# Fitting a minibinder to a receiver domain

How do you cover a greasy patch of protein when charged groups sit right beside it? Burying hydrocarbon is favorable, but taking water away from a charge is costly unless the binder supplies a partner. That is the problem posed by our target, a two-component transcriptional regulator with a receiver domain, from Comamonadaceae.

Here is the target: MSHKSGDAPASRPRVALLEDSPEEAQAVIELLTHNGHQVVHQKSGKVFFEMLQRDSFDILILDWSVPELSGYDVLRRVRDNLRSNVPVVMLTARGSEFEVVQALNGGADDYLVKPWRPFELLARLQVQLRSGRSQPAAPGEDEIEGWHFSAADQTVRRGTEEFRLPLKEFEVARMLFRHLGRPLSREHLNETLWARQAASRTIDTHVSRVRSRLGLTIDRGFQLQAIYGFGYRLDRVA

And here is our starting minibinder, 73 residues long: SEAEENRRLLEEILRLVQKEYRDYLKKNSGNPDVKETPEAKAIRREIAAPKRAIANGEMFNPDALEFRIKQLQ

Predicted starting complex, target first:
Amino acid sequence: MSHKSGDAPASRPRVALLEDSPEEAQAVIELLTHNGHQVVHQKSGKVFFEMLQRDSFDILILDWSVPELSGYDVLRRVRDNLRSNVPVVMLTARGSEFEVVQALNGGADDYLVKPWRPFELLARLQVQLRSGRSQPAAPGEDEIEGWHFSAADQTVRRGTEEFRLPLKEFEVARMLFRHLGRPLSREHLNETLWARQAASRTIDTHVSRVRSRLGLTIDRGFQLQAIYGFGYRLDRVA
Amino acid sequence: SEAEENRRLLEEILRLVQKEYRDYLKKNSGNPDVKETPEAKAIRREIAAPKRAIANGEMFNPDALEFRIKQLQ
């Protein structure tokens, strides 16, 4: 099929939702799906964190009060154990100033006090998805940490250096930089860039070529690591 | 234009949520603190959201806006 998602990269944010209420979860899923998001839902904090060890997402929505492992505990593990800066929005019945400050100091990027409203949630998520390194500055153009990505001619620039890449390598490079400092699963890459149809070898080959062509090495301030059984992570290193 | 349709849909959401707020206040008129209930505060937050989106020119998928309108009707 010529219209697979490989022709429209990174236009469908992947959202992970932790919510044990089926009614609340369904309302969130339906609204976000209509907005073009892909939502993966879990009822249990334990199952949710196990999922995060094998997959990655563009944003997490965590209900604080869920069985087994609380949403706050999941947040702490995401920040401390996975060392991920993925955007996190907390859903909380805990609306006191102290509790809000606790969520933000724990590493949440925003919060929403229950009872939440559908459009308010959508608007807050859009702000988080627009902020920082995960959003293009203009159609087909990104600038991330001094690297400029031009989809019009598949060119990557850093200072005086210019790299013209085959289309899929360009898309992989741009996606690695959009997720700088965050683990990026093979499933995430495959879904976004190949409509889930690439073999793992195809994905691995493209990442290897990107590392080589852009010189993503420690002496140039970057480290592109394979995470066994998971995918890849691009880090800026000192 | 896409921007005019987006604005029109946001204005409709605003109108419907404002109506919901008025209906909520009428239905609960026996409570002197009705405006300070968690429900009233939440509805007001949703009223504020499309206002900010309109002011800032925020664009949304029209399917999501139409879905929210359907929920409110």
């Amino acid at each position: 099929m010529s219209h697979k998602s490989g022709d429209a990269p990174a236009s469908r944010p992947r959202v992970a939702l932790l919510e044990d209420s089926p009614e609340e979860a369904q309302a969130v899923i339906e609204l976000l799906t209509h907005n073009g998001h892909q939502v993966v839902h879990q009822k249990s904090g334990k199952v949710f964190f196990e999922m995060l060890q094998r997959d990655s997402f563009d944003i997490l929505i965590l209900d604080w009060s869920v069985p087994e492992l609380s949403g706050y505990d999941v947040l702490r593990r995401v920040r401390d154990n996975l060392r991920s800066n993925v955007p996190v929005v907390m859903l909380t019945a805990r609306g006191s100033e102290f509790e809000v400050v606790q969520a933000l100091n724990g590493g949440a990027d925003d919060y929403l006090v229950k009872p939440w409203r559908p459009f308010e949630l959508l608007a807050r998520l859009q702000v988080q998805l627009r902020s920082g390194r995960s959003q293009p500055a203009a159609p087909g153009e990104d600038e991330i940490e001094g690297w400029h990505f031009s989809a019009a001619d598949q060119t990557v620039r850093r200072g005086t250096e210019e790299f013209r890449l085959p289309l899929k390598e360009f898309e992989v490079a741009r996606m690695l930089f959009r997720h700088l400092g965050r683990p990026l699963s093979r499933e995430h890459l495959n879904e976004t860039l190949w409509a889930r149809q690439a073999a793992s070898r195809t994905i691995d080959t493209h990442v290897s070529r990107v590392r080589s062509r852009l010189g993503l090495t420690i002496d140039r301030g970057f480290q592109l690591q394979a995470i066994y059984g998971f995918g890849y992570r691009l880090d800026r290193v000192a | 234009s896409e921007a005019e349709e987006n604005r029109r849909l946001l204005e409709e959401i605003l109108r419907l949520v404002q109506k919901e707020y008025r209906d909520y206040l009428k239905k609960n008129s026996g409570n002197p603190d009705v405006k300070e209930t968690p429900e009233a505060k939440a509805i007001r937050r949703e009223i504020a959201a499309p206002k900010r989106a309109i002011a800032n020119g925020e664009m949304f998928n029209p399917d999501a806006l139409e879905f929210r309108i359907k929920q409110l009707q």

On the target, P118, F119, L122 and A123 form a nonpolar helical surface, bordered by R117, E120, Q126 and R130. Another helix contributes E30, L31, H34 and N35. The binder meets them with three helices and a loop.

We compare each mutant with the parent, the best design so far. The structures and the effects on binding are all computational predictions, not measurements.

## 1. M59V

We begin with M59V, which is expected to reduce affinity sharply. In the parent, this loop residue hydrogen-bonds through its backbone to target Q126, while the mutant has no reliable bound structure. Valine has the same backbone groups, so perhaps its branched side chain disfavors the shape of the loop.

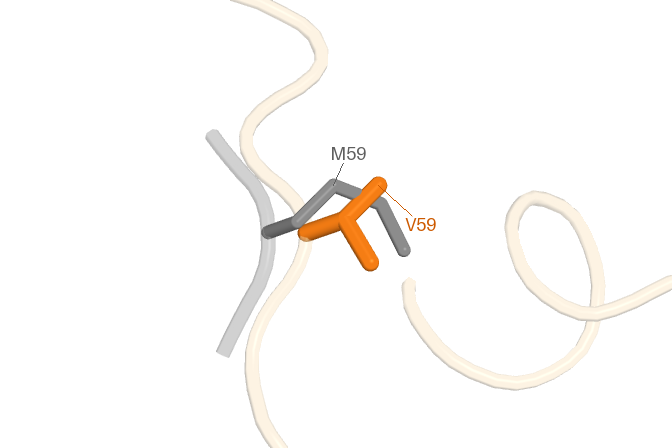
M59V on the parent's pose, with the old side chain gray and the new one orange; target residues, blue in these close-ups, are too distant to appear here. The close-ups each come from a single predicted structure, whose polar contacts are dashed; some don't hold up in repeat predictions, and the text doesn't count them.

## 2. E46W

In helix 2, E46W is expected to reduce affinity greatly. The glutamate lies against target R117 and F119, forming a salt bridge with the arginine and a hydrogen bond to the F119 backbone. The mutant cannot be placed with confidence. Tryptophan removes the charge and adds bulk, and either could be responsible.

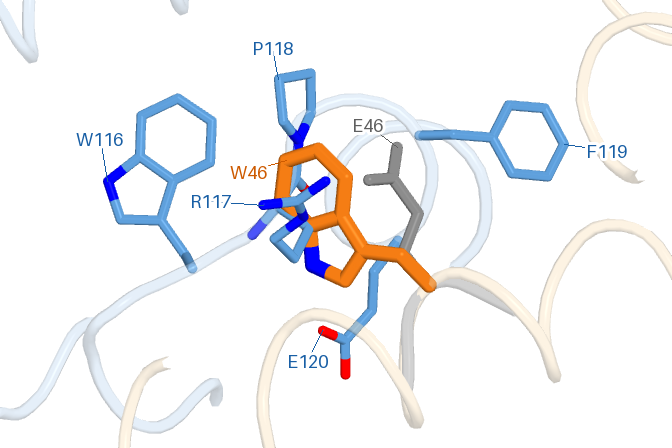
E46W overlaid on the parent's pose, beside target residues W116 through E120.

## 3. E46M

With E46M, we again expect much lower affinity. Methionine is slimmer and more flexible than tryptophan, yet the binding mode is still uncertain. Together, the two mutants suggest that target R117 and the F119 backbone need the carboxylate, and that nonpolar contact is no substitute.

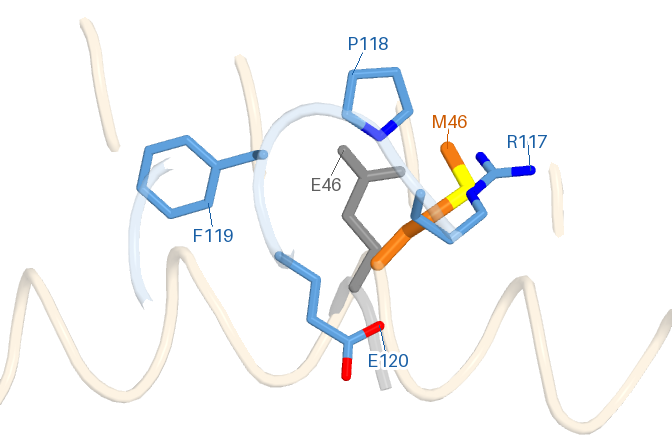
E46M on the parent's pose, with target R117, P118, F119 and E120.

## 4. A49K

One turn along the helix, A49K is expected to reduce affinity severely. The alanine rests on target F119, and no convincing complex emerges with lysine. A long, charged side chain probably finds neither room nor enough water where the methyl group sits.

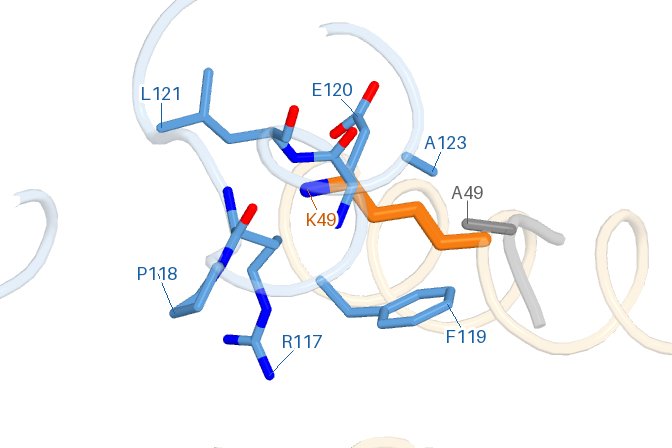
A49K superimposed on the parent's pose, near target R117 through L121 and A123.

## 5. F67S

Moving to helix 3, we expect a large reduction in affinity from F67S. The parent's ring lies across target E30, L31 and H34. The mutant's placement is unresolved, but a small, polar serine presumably leaves that surface uncovered.

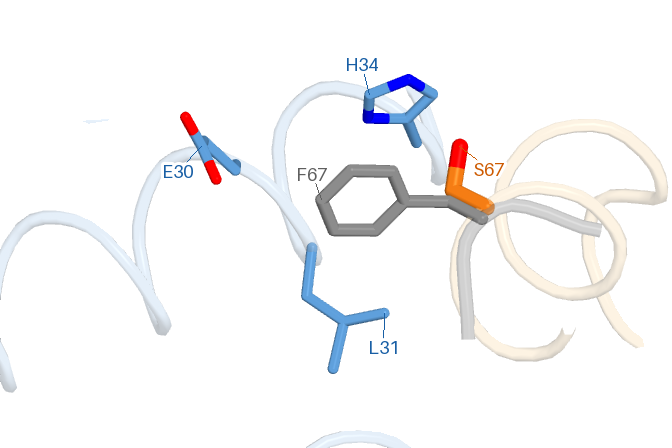
F67S on the parent's pose, facing target E30, L31 and H34.

## 6. F60T

The loop mutation F60T is expected to reduce affinity markedly. Phenylalanine reaches from the loop to target F119, L122, A123 and Q126. Threonine, which yields no trustworthy pose, is probably too short and too polar to fill this largely hydrophobic space.

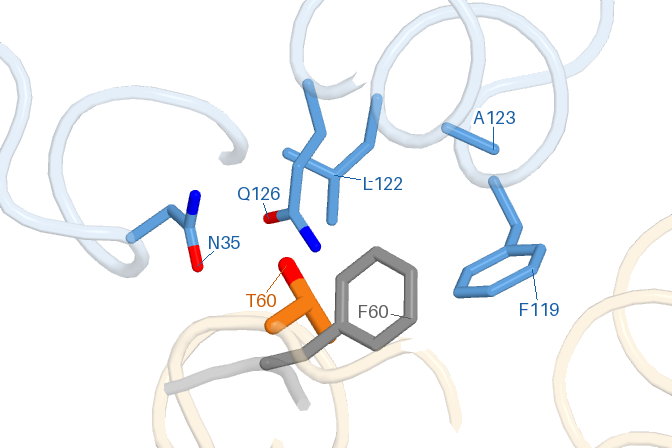
F60T laid over the parent's pose, among target N35, F119, L122, A123 and Q126.

## 7. N61P

Next door, N61P brings a steep fall in predicted affinity. The asparagine touches target N35 and also hydrogen-bonds to it through the binder's backbone. We cannot say how the mutant sits, but proline lacks an amide hydrogen and restricts the backbone, so it may disrupt that arrangement.

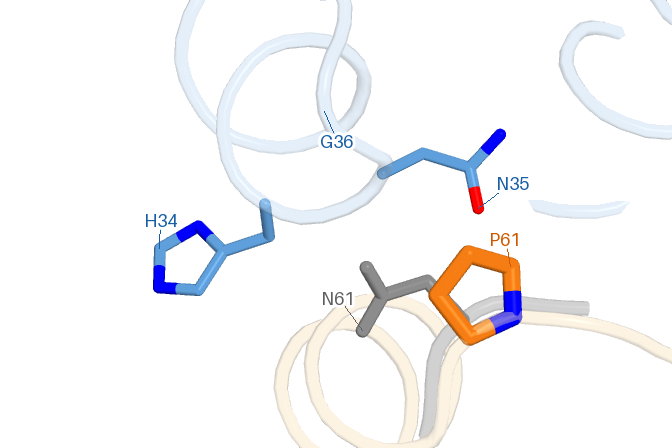
N61P on the parent's pose, next to target H34, N35 and G36.

## 8. P38F

In helix 2, P38F is expected to reduce affinity strongly. The proline only grazes target P115, and the mutant has no dependable pose, so the contacts do not explain a loss this large. Our parent is still the starting design.

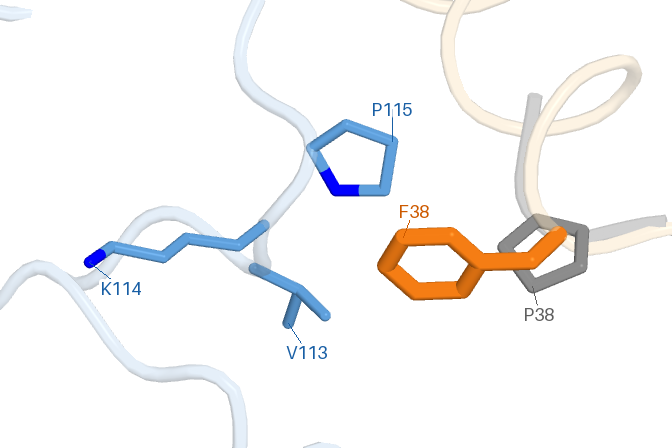
P38F overlaid on the parent's pose, near target V113, K114 and P115.

## 9. N56G

At the end of helix 2, N56G is expected to enhance affinity greatly. Neither residue keeps a steady contact with the target. Elsewhere, binder N61 loses its backbone hydrogen bond to target N35, and binder A64 loses contact with target H34, so the contacts do not account for the gain. Glycine may ease the turn from helix into loop, since it tolerates unusual backbone angles. We carry N56G forward.

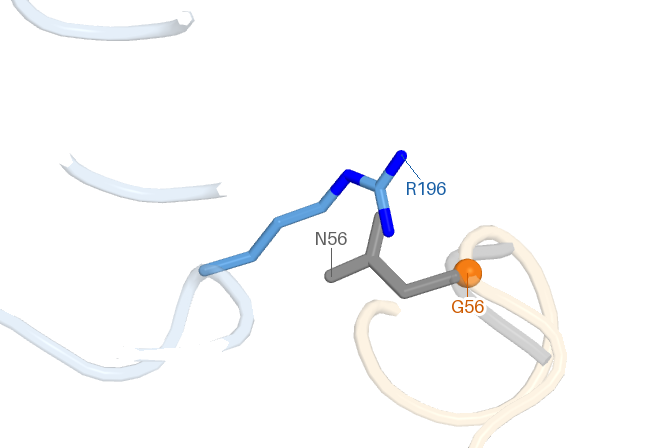
N56G, with the old binder laid onto the new pose and target R196 drawn.

## 10. R52E

Reversing a charge in helix 2 with R52E is expected to reduce affinity. The arginine sits near target R124, so you might think that removing the repulsion would help. But the glutamate finds no lasting partner on the target, and the loss remains unexplained. We keep R52.

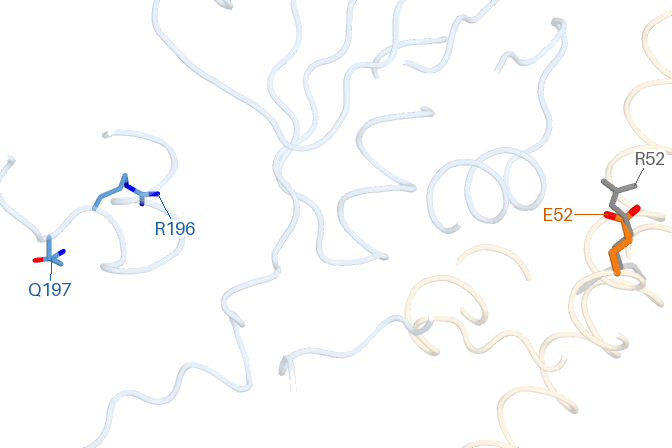
R52E, shown with target R196 and Q197.

## 11. P50L

Also in helix 2, P50L is expected to enhance affinity. Both residues touch target F119, and binder I43 now gains contact with target R117. Leucine restores the amide hydrogen that proline lacks, so a more regular helix may settle better against the target. The new parent carries P50L and N56G.

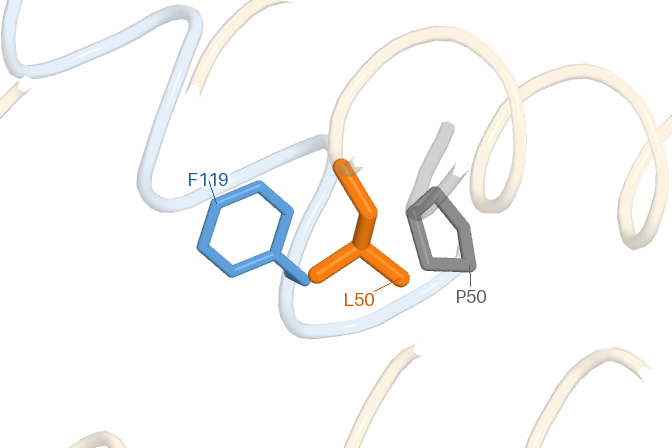
P50L beside target F119.

## 12. L50M

L50M leaves the expected affinity essentially unchanged. Methionine lies against target F119, as leucine does. Both are hydrophobic and comfortable in a helix, which may matter more here than their exact shape. Leucine stays.

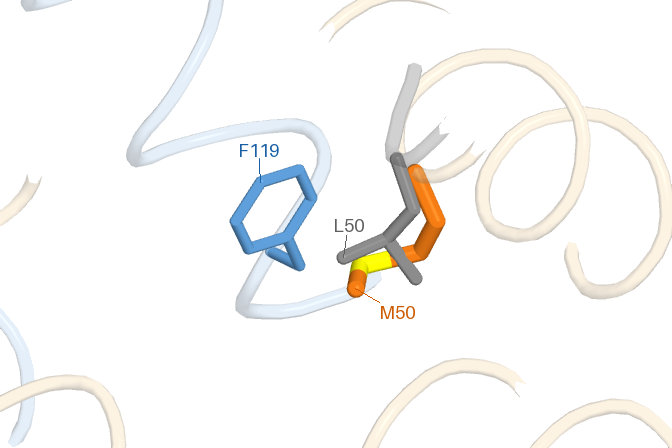
L50M beside target F119.

## 13. E20P

Over in helix 1, we expect E20P to reduce affinity substantially. The glutamate forms a salt bridge with target R117, whereas proline makes no persistent contact with the target. Proline may also distort the helix, and this mutant cannot separate the two effects. We retain E20.

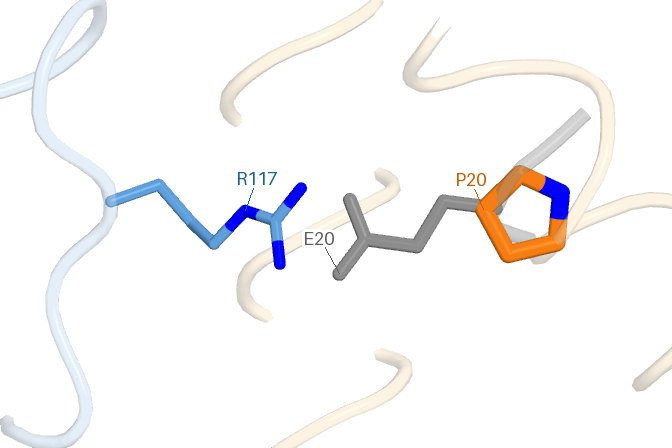
E20P, shown with target R117.

## 14. A53M

A53M, in helix 2, is expected to reduce affinity by a wide margin. Alanine touches target F119, and methionine reaches A123 as well. Binder I13, F60 and A64 gain contacts with target F119, L122 and H34, respectively.

However, binder R45 loses its hydrogen bond to the target P115 backbone, and binder A49 and F60 lose contact with target F119 and A123, respectively. The larger side chain seems to wedge the interface into a poorer fit, so new contacts need not mean a better design. Alanine stays.

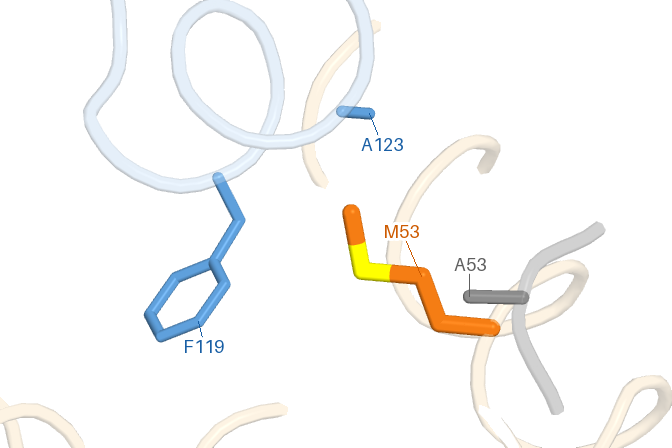
A53M next to target F119 and A123.

## 15. F67I

Back in helix 3, F67I is expected to reduce affinity. Isoleucine keeps the contact with target H34 but gives up E30 and L31. Binder I43 also loses contact with target R117, and binder N61 loses a hydrogen bond to the backbone of target N35. Taken with the serine mutant, this suggests that the ring's breadth matters, beyond its being hydrophobic. We keep F67.

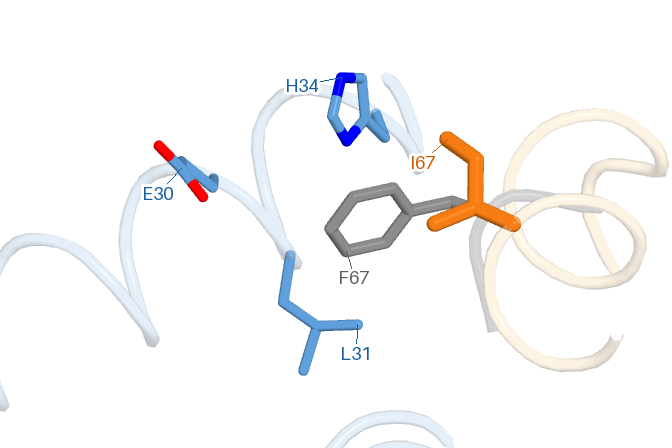
F67I facing target E30, L31 and H34.

## 16. D63N

For D63N, also in helix 3, we expect no appreciable change in affinity. Aspartate and asparagine both merely brush target H34, so the charge here appears to matter little. The parent stands.

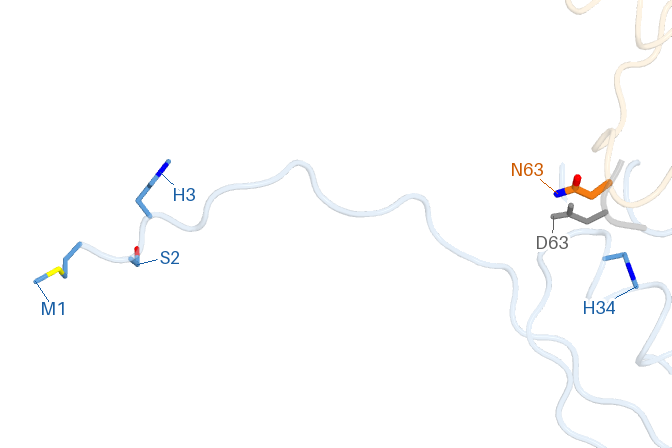
D63N, shown with target M1, S2, H3 and H34.

## What this target wants

The best design combines P50L and N56G. Its interface is confidently modelled, and its predicted affinity is far higher than that of the starting design.

Here is its sequence: SEAEENRRLLEEILRLVQKEYRDYLKKNSGNPDVKETPEAKAIRREIAALKRAIAGGEMFNPDALEFRIKQLQ

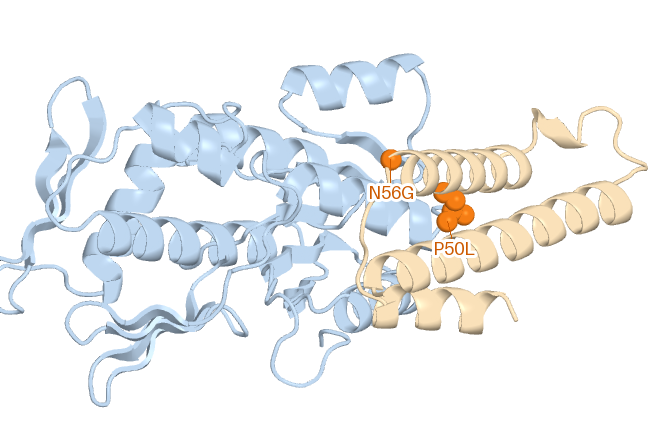
The whole final complex, with the target pale blue, the binder pale orange and the side chains changed by P50L and N56G as orange spheres.

The predictions favor a nonpolar enclosure for target F119, built from binder L10, A49, L50, A53, F60 and L65. Within it, they prefer small side chains at 49 and 53, leucine or methionine at 50, and an aromatic ring at 60. Another ring, binder F67, covers target E30, L31 and H34.

They also favor partners for the neighboring charges, notably carboxylates at binder positions 20 and 46 for target R117. Binder R45 and E58 pair with target E120 and R130, respectively, although no mutant tests them.

Finally, the predictions favor glycine at binder position 56, along with keeping P38, R52, M59 and N61. They argue against proline at 20, 50 or 61, against crowding the two alanines, and against trimming either ring.